A lone tryptophan marks this site on the DUF3887 domain-containing protein from Deinococcus. It lies in a strand, near a phenylalanine and a tyrosine from the target's helical region. A 71-residue minibinder meets the site mainly through its first helix and its fourth and fifth strands.

Target sequence: MALALALLVASPAAGAQSAAPVPNRPAATPSTRTPAEQTAFTRGHALMAEFLALKVERLWNAFTPDVQAQYGSLAGFTAFRKTGFEQYGKETRVVRERTFTQGGEALYVRSSIYEKFPDQVWAFVMGFTGEKITSFGVLLEDERTDDPVALGD

Starting binder: MKLENLLKSLAYQGFEFTVYDDPDAKEATVEIKLKNGTTQPVELPKEPSEDYDILIIINASGIKVFYIPKD

The predicted pose of the binder on its target:
Amino acid sequence: MALALALLVASPAAGAQSAAPVPNRPAATPSTRTPAEQTAFTRGHALMAEFLALKVERLWNAFTPDVQAQYGSLAGFTAFRKTGFEQYGKETRVVRERTFTQGGEALYVRSSIYEKFPDQVWAFVMGFTGEKITSFGVLLEDERTDDPVALGD
Amino acid sequence: MKLENLLKSLAYQGFEFTVYDDPDAKEATVEIKLKNGTTQPVELPKEPSEDYDILIIINASGIKVFYIPKD
């Protein structure tokens, strides 16, 4: 993928932000999902399955205008998805699906391994505020190093 | 999460950014150009956390940071 980047000059910036508090986890046992988290799971799972199948229209229409502007248009978001599919291939394994609540958003997080990069775990994240998606992003959650025991299977 | 993985995540999403890595600091400054024409800095730890991964969500007008608990 030709996402060339790092364009601007050095600037001594202040005021950036890891503004959100560090999550506090009260127990090792998984807690019951809130109703908003259950909805985020159900909707996130369905919309992500469509996104992975290159059907992006319902996901796009769930975005707020601020999220839509990140991609410019439905065509831009479609191109973003197609480029990711061309570079990474199909999802080959769902590692985990989780929900969280942070900053007033119910987050759906799907962590998966993709065909062309079997040593990487990528997570797609959808943040819901009511019926709208107010956050959408992706992160490289893990990159596996070779482990002789793991390779034996 | 390694800083390199955070930067790969930004690159995957097509963001324009510049990294300022002061070897004496615990954090790197990453300046991200937003669609609204502004450039906003974010301070990112150079060392992985034992407790959480960092997810950066960049919308046209702002940057959100989520802390995703590790399993």

All structures and binding outcomes here are computed, and none has been measured. Each candidate is built on the current lead and compared with it, beginning with the starting binder. Edits always name binder residues.

We begin with p.Ser9Lys + p.Pro69Leu. Ser9, in the first helix, rests on target Leu139 and hydrogen-bonds to the Leu140 backbone. Pro69, in strand 5, touches target Arg25 and Phe100, and its backbone bonds to Arg98. Taken together, the edits appear to strongly disfavor predicted binding, and the lead stands. The binder sits differently, Lys9 finds no lasting partner, and Leu69 keeps only the backbone bond. The lost contacts at either position could be responsible.

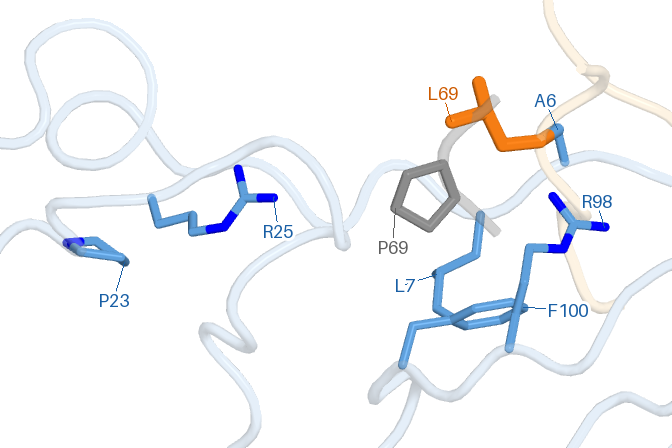
The p.Pro69Leu edit, with the old side chain gray, the new one orange, and target residues including Arg25, Arg98 and Phe100 blue. Only one of the repeated predictions is pictured each time, with dashes for its possible hydrogen bonds; the text follows the consensus of the predictions, so the two can differ.

In p.Tyr52Phe, a strand 4 ring lying against target Val22 loses its hydroxyl. Predicted affinity is maintained, and the lead is unchanged. Phe52 only grazes target Pro23, which suggests that the hydroxyl contributes little.

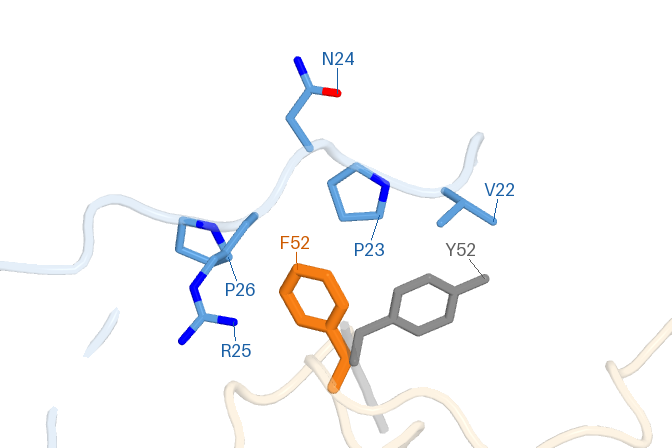
The p.Tyr52Phe edit beside target residues Val22 through Pro26.

Next, p.Ala11Glu puts a charge at a first-helix position with no stable target contact. The change seems to help in the prediction, and this candidate becomes the current lead. Glu11 has no stable partner either, so its own contacts do not explain the gain. The effect may be indirect: the binder shifts, its Met1 backbone bonds to target Asp142, and its Asp53 and Lys70 reach target Arg144.

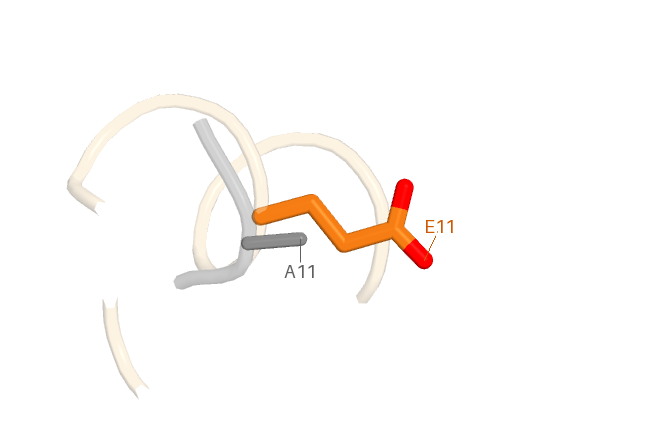
The p.Ala11Glu edit, with no target residue near enough to draw.

Consider p.Ile56Val + p.Ile68Glu. Ile56, in strand 4, has no regular partner, while Ile68, in strand 5, leans on target Leu139. After these edits the binder is expected to bind tighter, and both are carried forward. Val56 brushes target Leu139, and Glu68 forms a salt bridge with target Arg98 while lying against Phe100. Glutamate plausibly suits this spot because its carboxylate can pair with arginine while its methylenes cover the ring, although neither edit is tested alone.

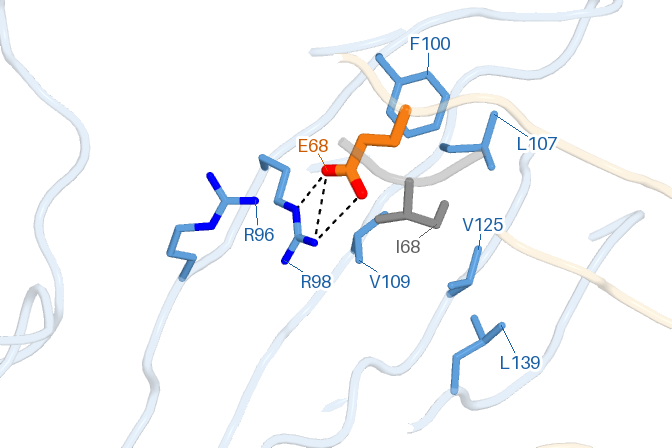
The p.Ile68Glu edit among target residues including Arg96, Arg98, Phe100 and Leu139.

The edit p.Phe66Ile replaces a strand 5 ring that spans target Phe100, Gln102, Glu105, Leu107 and Ser135. Taken on its own, it appears to disfavor modelled binding, and it is dropped. Ile66 still meets target Phe100, Gln102 and Leu107 but loses Glu105 and Ser135. A compact, branched side chain probably cannot cover the surface that a flat ring does.

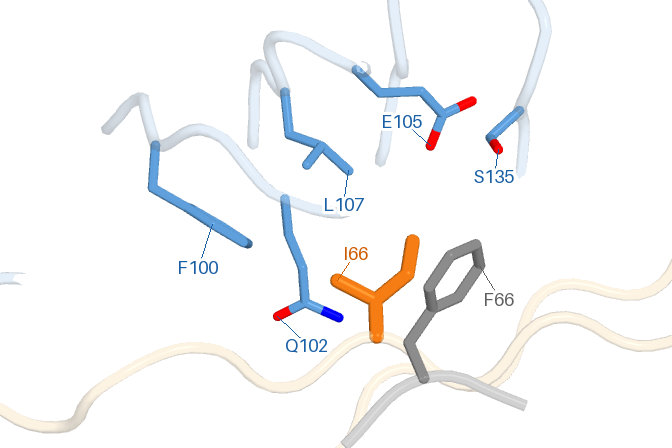
The p.Phe66Ile edit with target Phe100, Gln102, Glu105, Leu107 and Ser135.

With p.Ile58Ala, a strand 4 residue that just reaches target Gln70 is shortened. Computed affinity worsens, so the lead stays. Ala58 keeps that faint contact, but neighboring binder Asn59 loses a hydrogen bond to the target's Thr134 backbone. The cost may lie in how the adjoining loop is positioned.

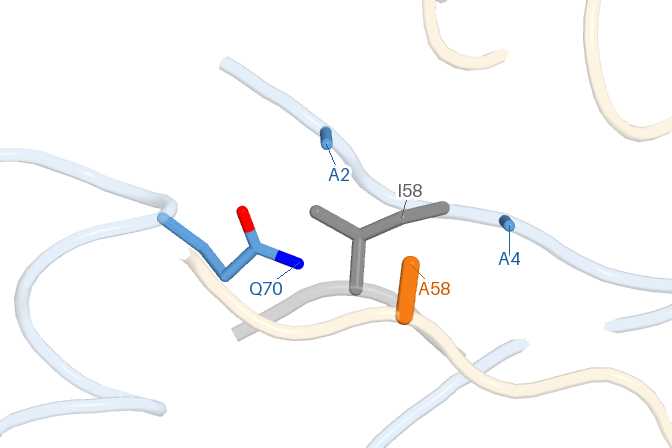
The p.Ile58Ala edit near target Ala2, Ala4 and Gln70.

Now p.Glu11Ala restores the original residue at a helix position that still lacks a target partner. The change seems to do nothing to predicted binding, and the lead retains Glu11. Ala11 makes no lasting contact either. The earlier advantage of glutamate apparently depends on the rest of the sequence or on the pose.

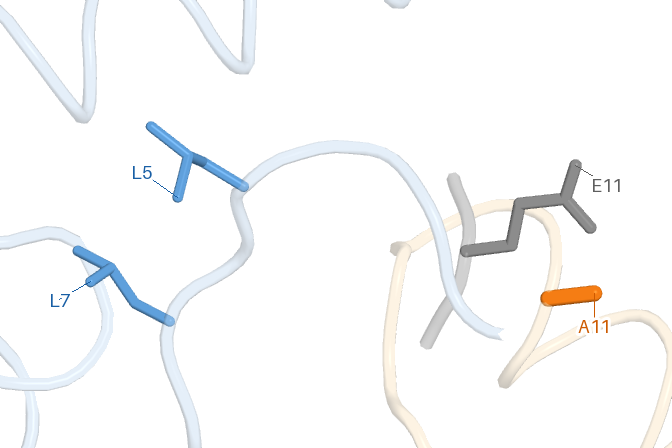
The p.Glu11Ala edit with target Leu5 and Leu7.

The pair p.Gly14Ile + p.Phe17Ile alters a loop residue and a strand 1 residue, neither in sustained contact with the target. Afterward the modelled binder likely binds more loosely, and the pair is set aside. Neither isoleucine engages the target, but binder Lys2 and Asn5 lose their hold on target Asp142. Glycine permits backbone angles that isoleucine resists, and a ring may support the fold, so either edit could act indirectly.

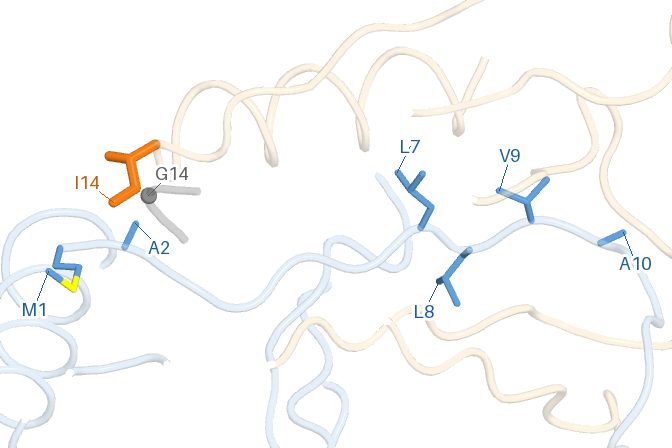
The p.Gly14Ile edit near target Met1, Ala2 and Leu7 through Ala10.

Both parts of p.Asp53Glu + p.Ile58Pro fall in strand 4. Asp53 sits near the like charge of target Asp142, and Ile58 skims target Gln70. Together the edits appear to favor predicted binding, giving a new lead. Neither new residue keeps a target contact. As the binder shifts, its Met1 moves from target Glu141 to Leu139 and its Lys8 pairs with target Glu143, though its Glu4 also nears that acid. Relief of the repulsion at position 53 may help, as may a backbone constrained by proline, but the two cannot be separated.

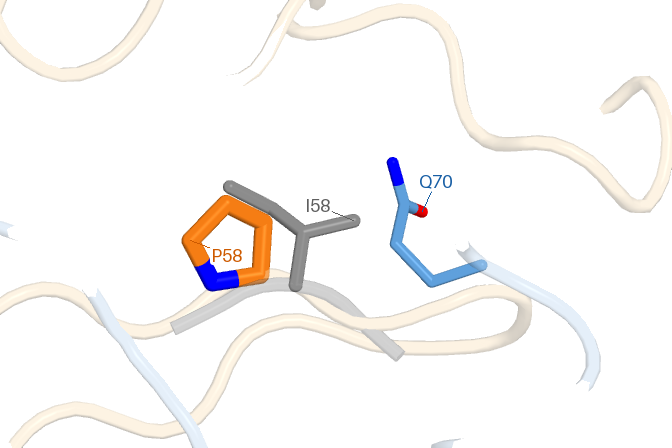
The p.Ile58Pro edit beside target Gln70.

In strand 2, p.Lys33Asn removes a charge that has no partner on the target. Expected affinity holds level, and the lead keeps Lys33. Asn33 is equally uninvolved, as one might expect away from the interface.

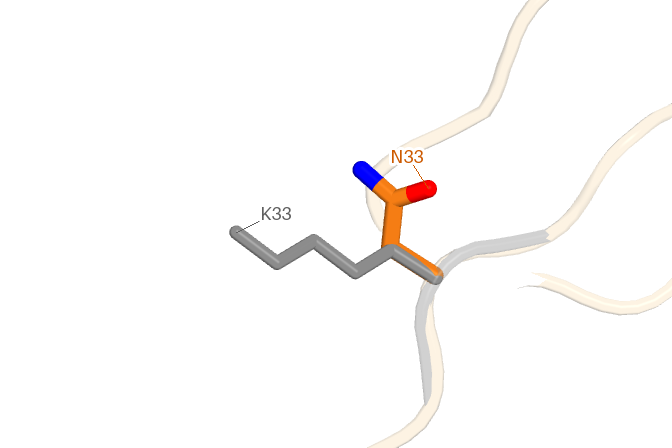
The p.Lys33Asn edit, with the old binder overlaid on the new pose and no target residue close enough to show.

Take p.Phe15Leu + p.Leu55Met. The loop residue Phe15 lies against target Gln70, and Leu55, in strand 4, against target Phe100 and Leu139. The changes seem to make no computed difference and are not kept. Met55 extends its reach to target Val109 and Val125, whereas Leu15 scarcely meets Gln70, and binder Ser9 and Gln13 lose some packing. Gains and losses may cancel.

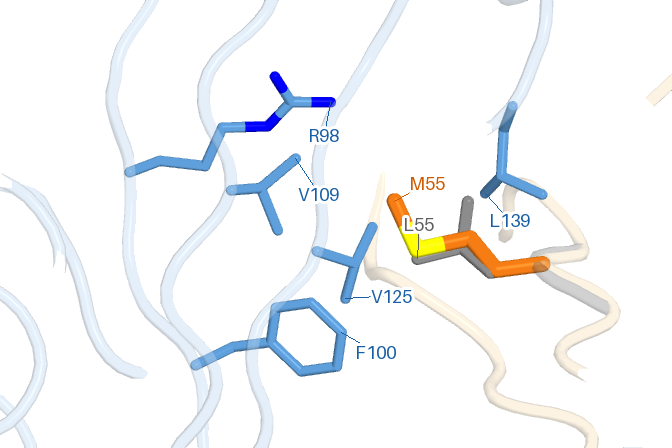
The p.Leu55Met edit, with the old binder overlaid on the new pose, among target Arg98, Phe100, Val109, Val125 and Leu139.

The edit p.Tyr12Val brings us to the tryptophan, since this first-helix tyrosine nestles among target Phe80, Gly84, Tyr88, Trp122 and Val138. After the edit, the binder is predicted to bind as before, and the lead keeps Tyr12. Val12 touches only target Tyr88 and Trp122. A small hydrophobic group may be enough here, so a residue with many neighbors is not necessarily irreplaceable.

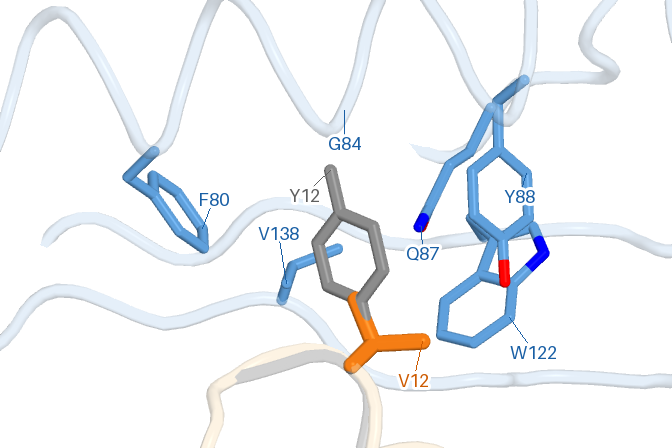
The p.Tyr12Val edit with target residues including Phe80, Tyr88, Trp122 and Val138.

In p.Met1Arg + p.Phe66Ile, the terminal methionine starts on target Leu139, and the ring on target Phe100, Glu105, Leu107 and Ser135. As a pair, the edits appear to disfavor computed binding sharply, and the lead stands. Arg1 has no settled contact, Ile66 again loses target Glu105 and Ser135, and binder Lys8 loses its salt bridge. The drop exceeds that for p.Phe66Ile alone, which suggests a cost from uncovering target Leu139, although the two candidates come from different leads.

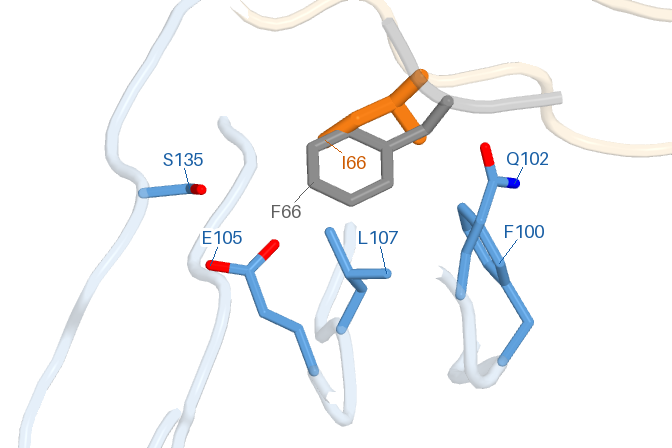
The p.Phe66Ile edit in this pair, facing target Phe100, Gln102, Glu105, Leu107 and Ser135.

Turn to p.Gln13Leu + p.Tyr67Thr. Gln13, in the first helix, rests on target Val138 and hydrogen-bonds to its backbone, while the backbone of Tyr67, in strand 5, bonds to target Gln102. Predicted affinity falls, and neither edit is retained. Thr67 preserves its bond. Leu13 touches target Phe80 and Val138, but its side chain cannot hydrogen-bond. That loss may matter, as may the departure of binder Pro69 from target Phe100.

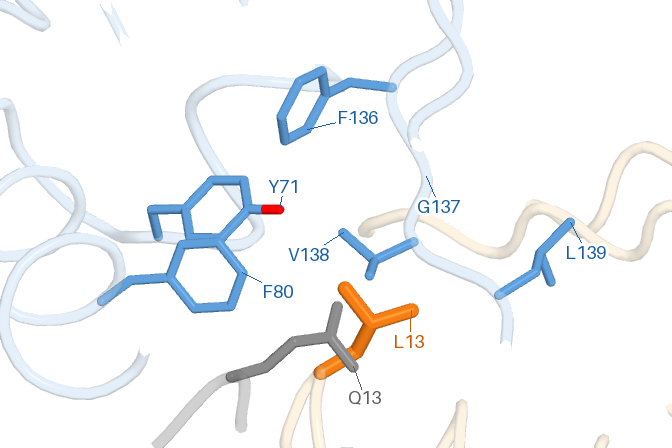
The p.Gln13Leu edit with target Tyr71, Phe80 and Phe136 through Leu139.

The single edit p.Gln13Met replaces the same glutamine on target Val138. The change seems to leave modelled binding where it is, and the lead is unchanged. Met13 lies along target Gly137 and Val138, and its backbone bonds to target Gln70. The glutamine's hydrogen bond therefore looks dispensable, at least when other contacts take its place.

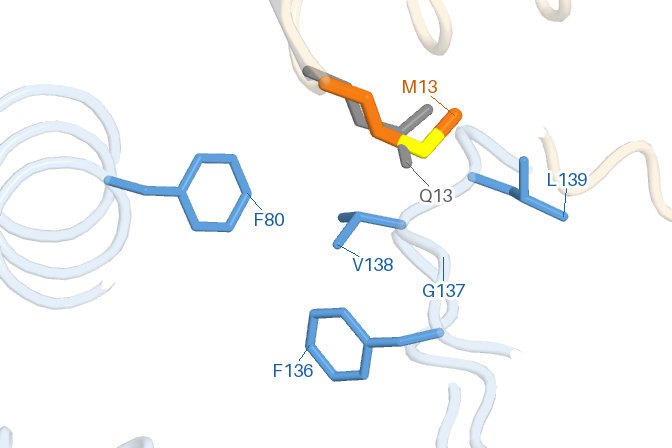
The p.Gln13Met edit with target Phe80 and Phe136 through Leu139.

With p.Ile57Thr + p.Phe66His, strands 4 and 5 both become more polar. Ile57 covers target Val125, Phe136, Gly137 and Leu139, and Phe66 covers target Phe100, Glu105, Leu107 and Ser135. After these edits the binder is expected to bind more loosely, so the lead stays. Thr57 trades target Leu139 for Ser135, and His66 retains only Phe100 and Leu107. Burying polar groups on this largely hydrophobic surface is probably costly, though each edit's share is unknown.

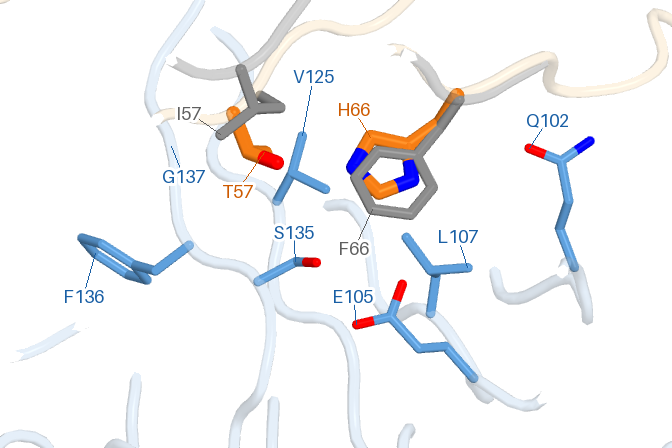
The edits p.Ile57Thr + p.Phe66His, with the old binder overlaid on the new pose, near target residues including Leu107, Val125 and Ser135.

In p.Asn59Leu, the outgoing loop residue lightly touches target Asp66, Gln70 and Thr134. Taken on its own, the edit appears binding-neutral in the prediction and is not adopted. Leu59 also reaches target Val67, Ser135 and Phe136, but all its contacts are glancing and presumably add little.

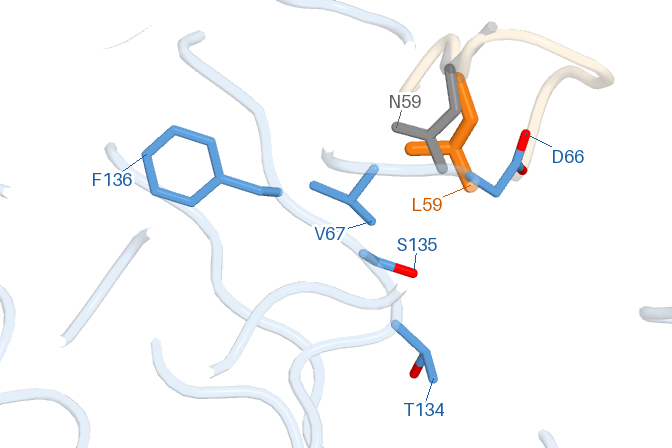
The p.Asn59Leu edit, with the old binder overlaid on the new pose, near target Asp66, Val67 and Thr134 through Phe136.

The best design overall carries p.Ala11Glu + p.Asp53Glu + p.Ile56Val + p.Ile58Pro + p.Ile68Glu. It is predicted to bind far better than the starting binder, and its interface is modelled with confidence.

Final binder: MKLENLLKSLEYQGFEFTVYDDPDAKEATVEIKLKNGTTQPVELPKEPSEDYEILVIPNASGIKVFYEPKD

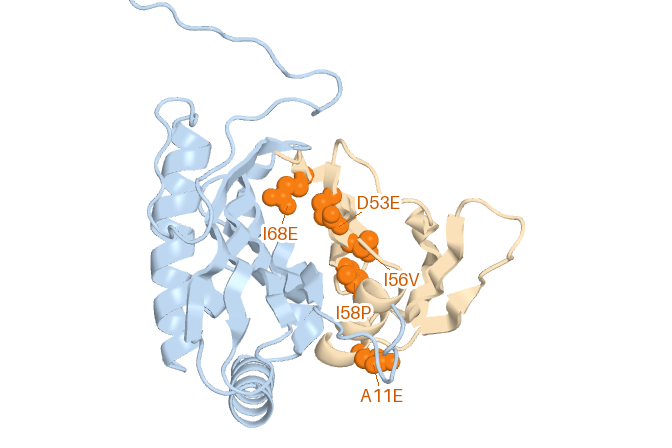
The whole final complex, with the target pale blue, the binder pale orange and the side chains that differ from the start as orange spheres.

Against this target, the predictions favor hydrophobic cover for the strands, with matched polar groups around it. The clearest preference is for phenylalanine at binder position 66, reaching from target Phe100 and Leu107 to Glu105 and Ser135. Binder Met1, Leu55 and Ile57 gather on target Leu139, where nonpolar side chains seem preferred, and the small Ser9 fits alongside them. Glutamate at binder position 68 complements target Arg98, with Pro69 next to it on target Phe100. Apart from position 66, these preferences rest on paired edits. The best design also pairs binder Lys8 with target Glu143, binder Lys64 with target Glu105, and binder Ser61 with target Asp66, though no edit tests those residues.

There is more freedom at binder position 12, where tyrosine or valine can meet the tryptophan, and at position 13, which accepts glutamine or methionine. The predictions argue against shrinking the ring at 66 or placing alanine at 58. Less certainly, they disfavor long positive side chains at 1 and 9, polar replacements at 57 and 66, an acid at 53 held close to target Asp142, and disturbing binder Gly14 and Phe17, which may support the interface without being part of it.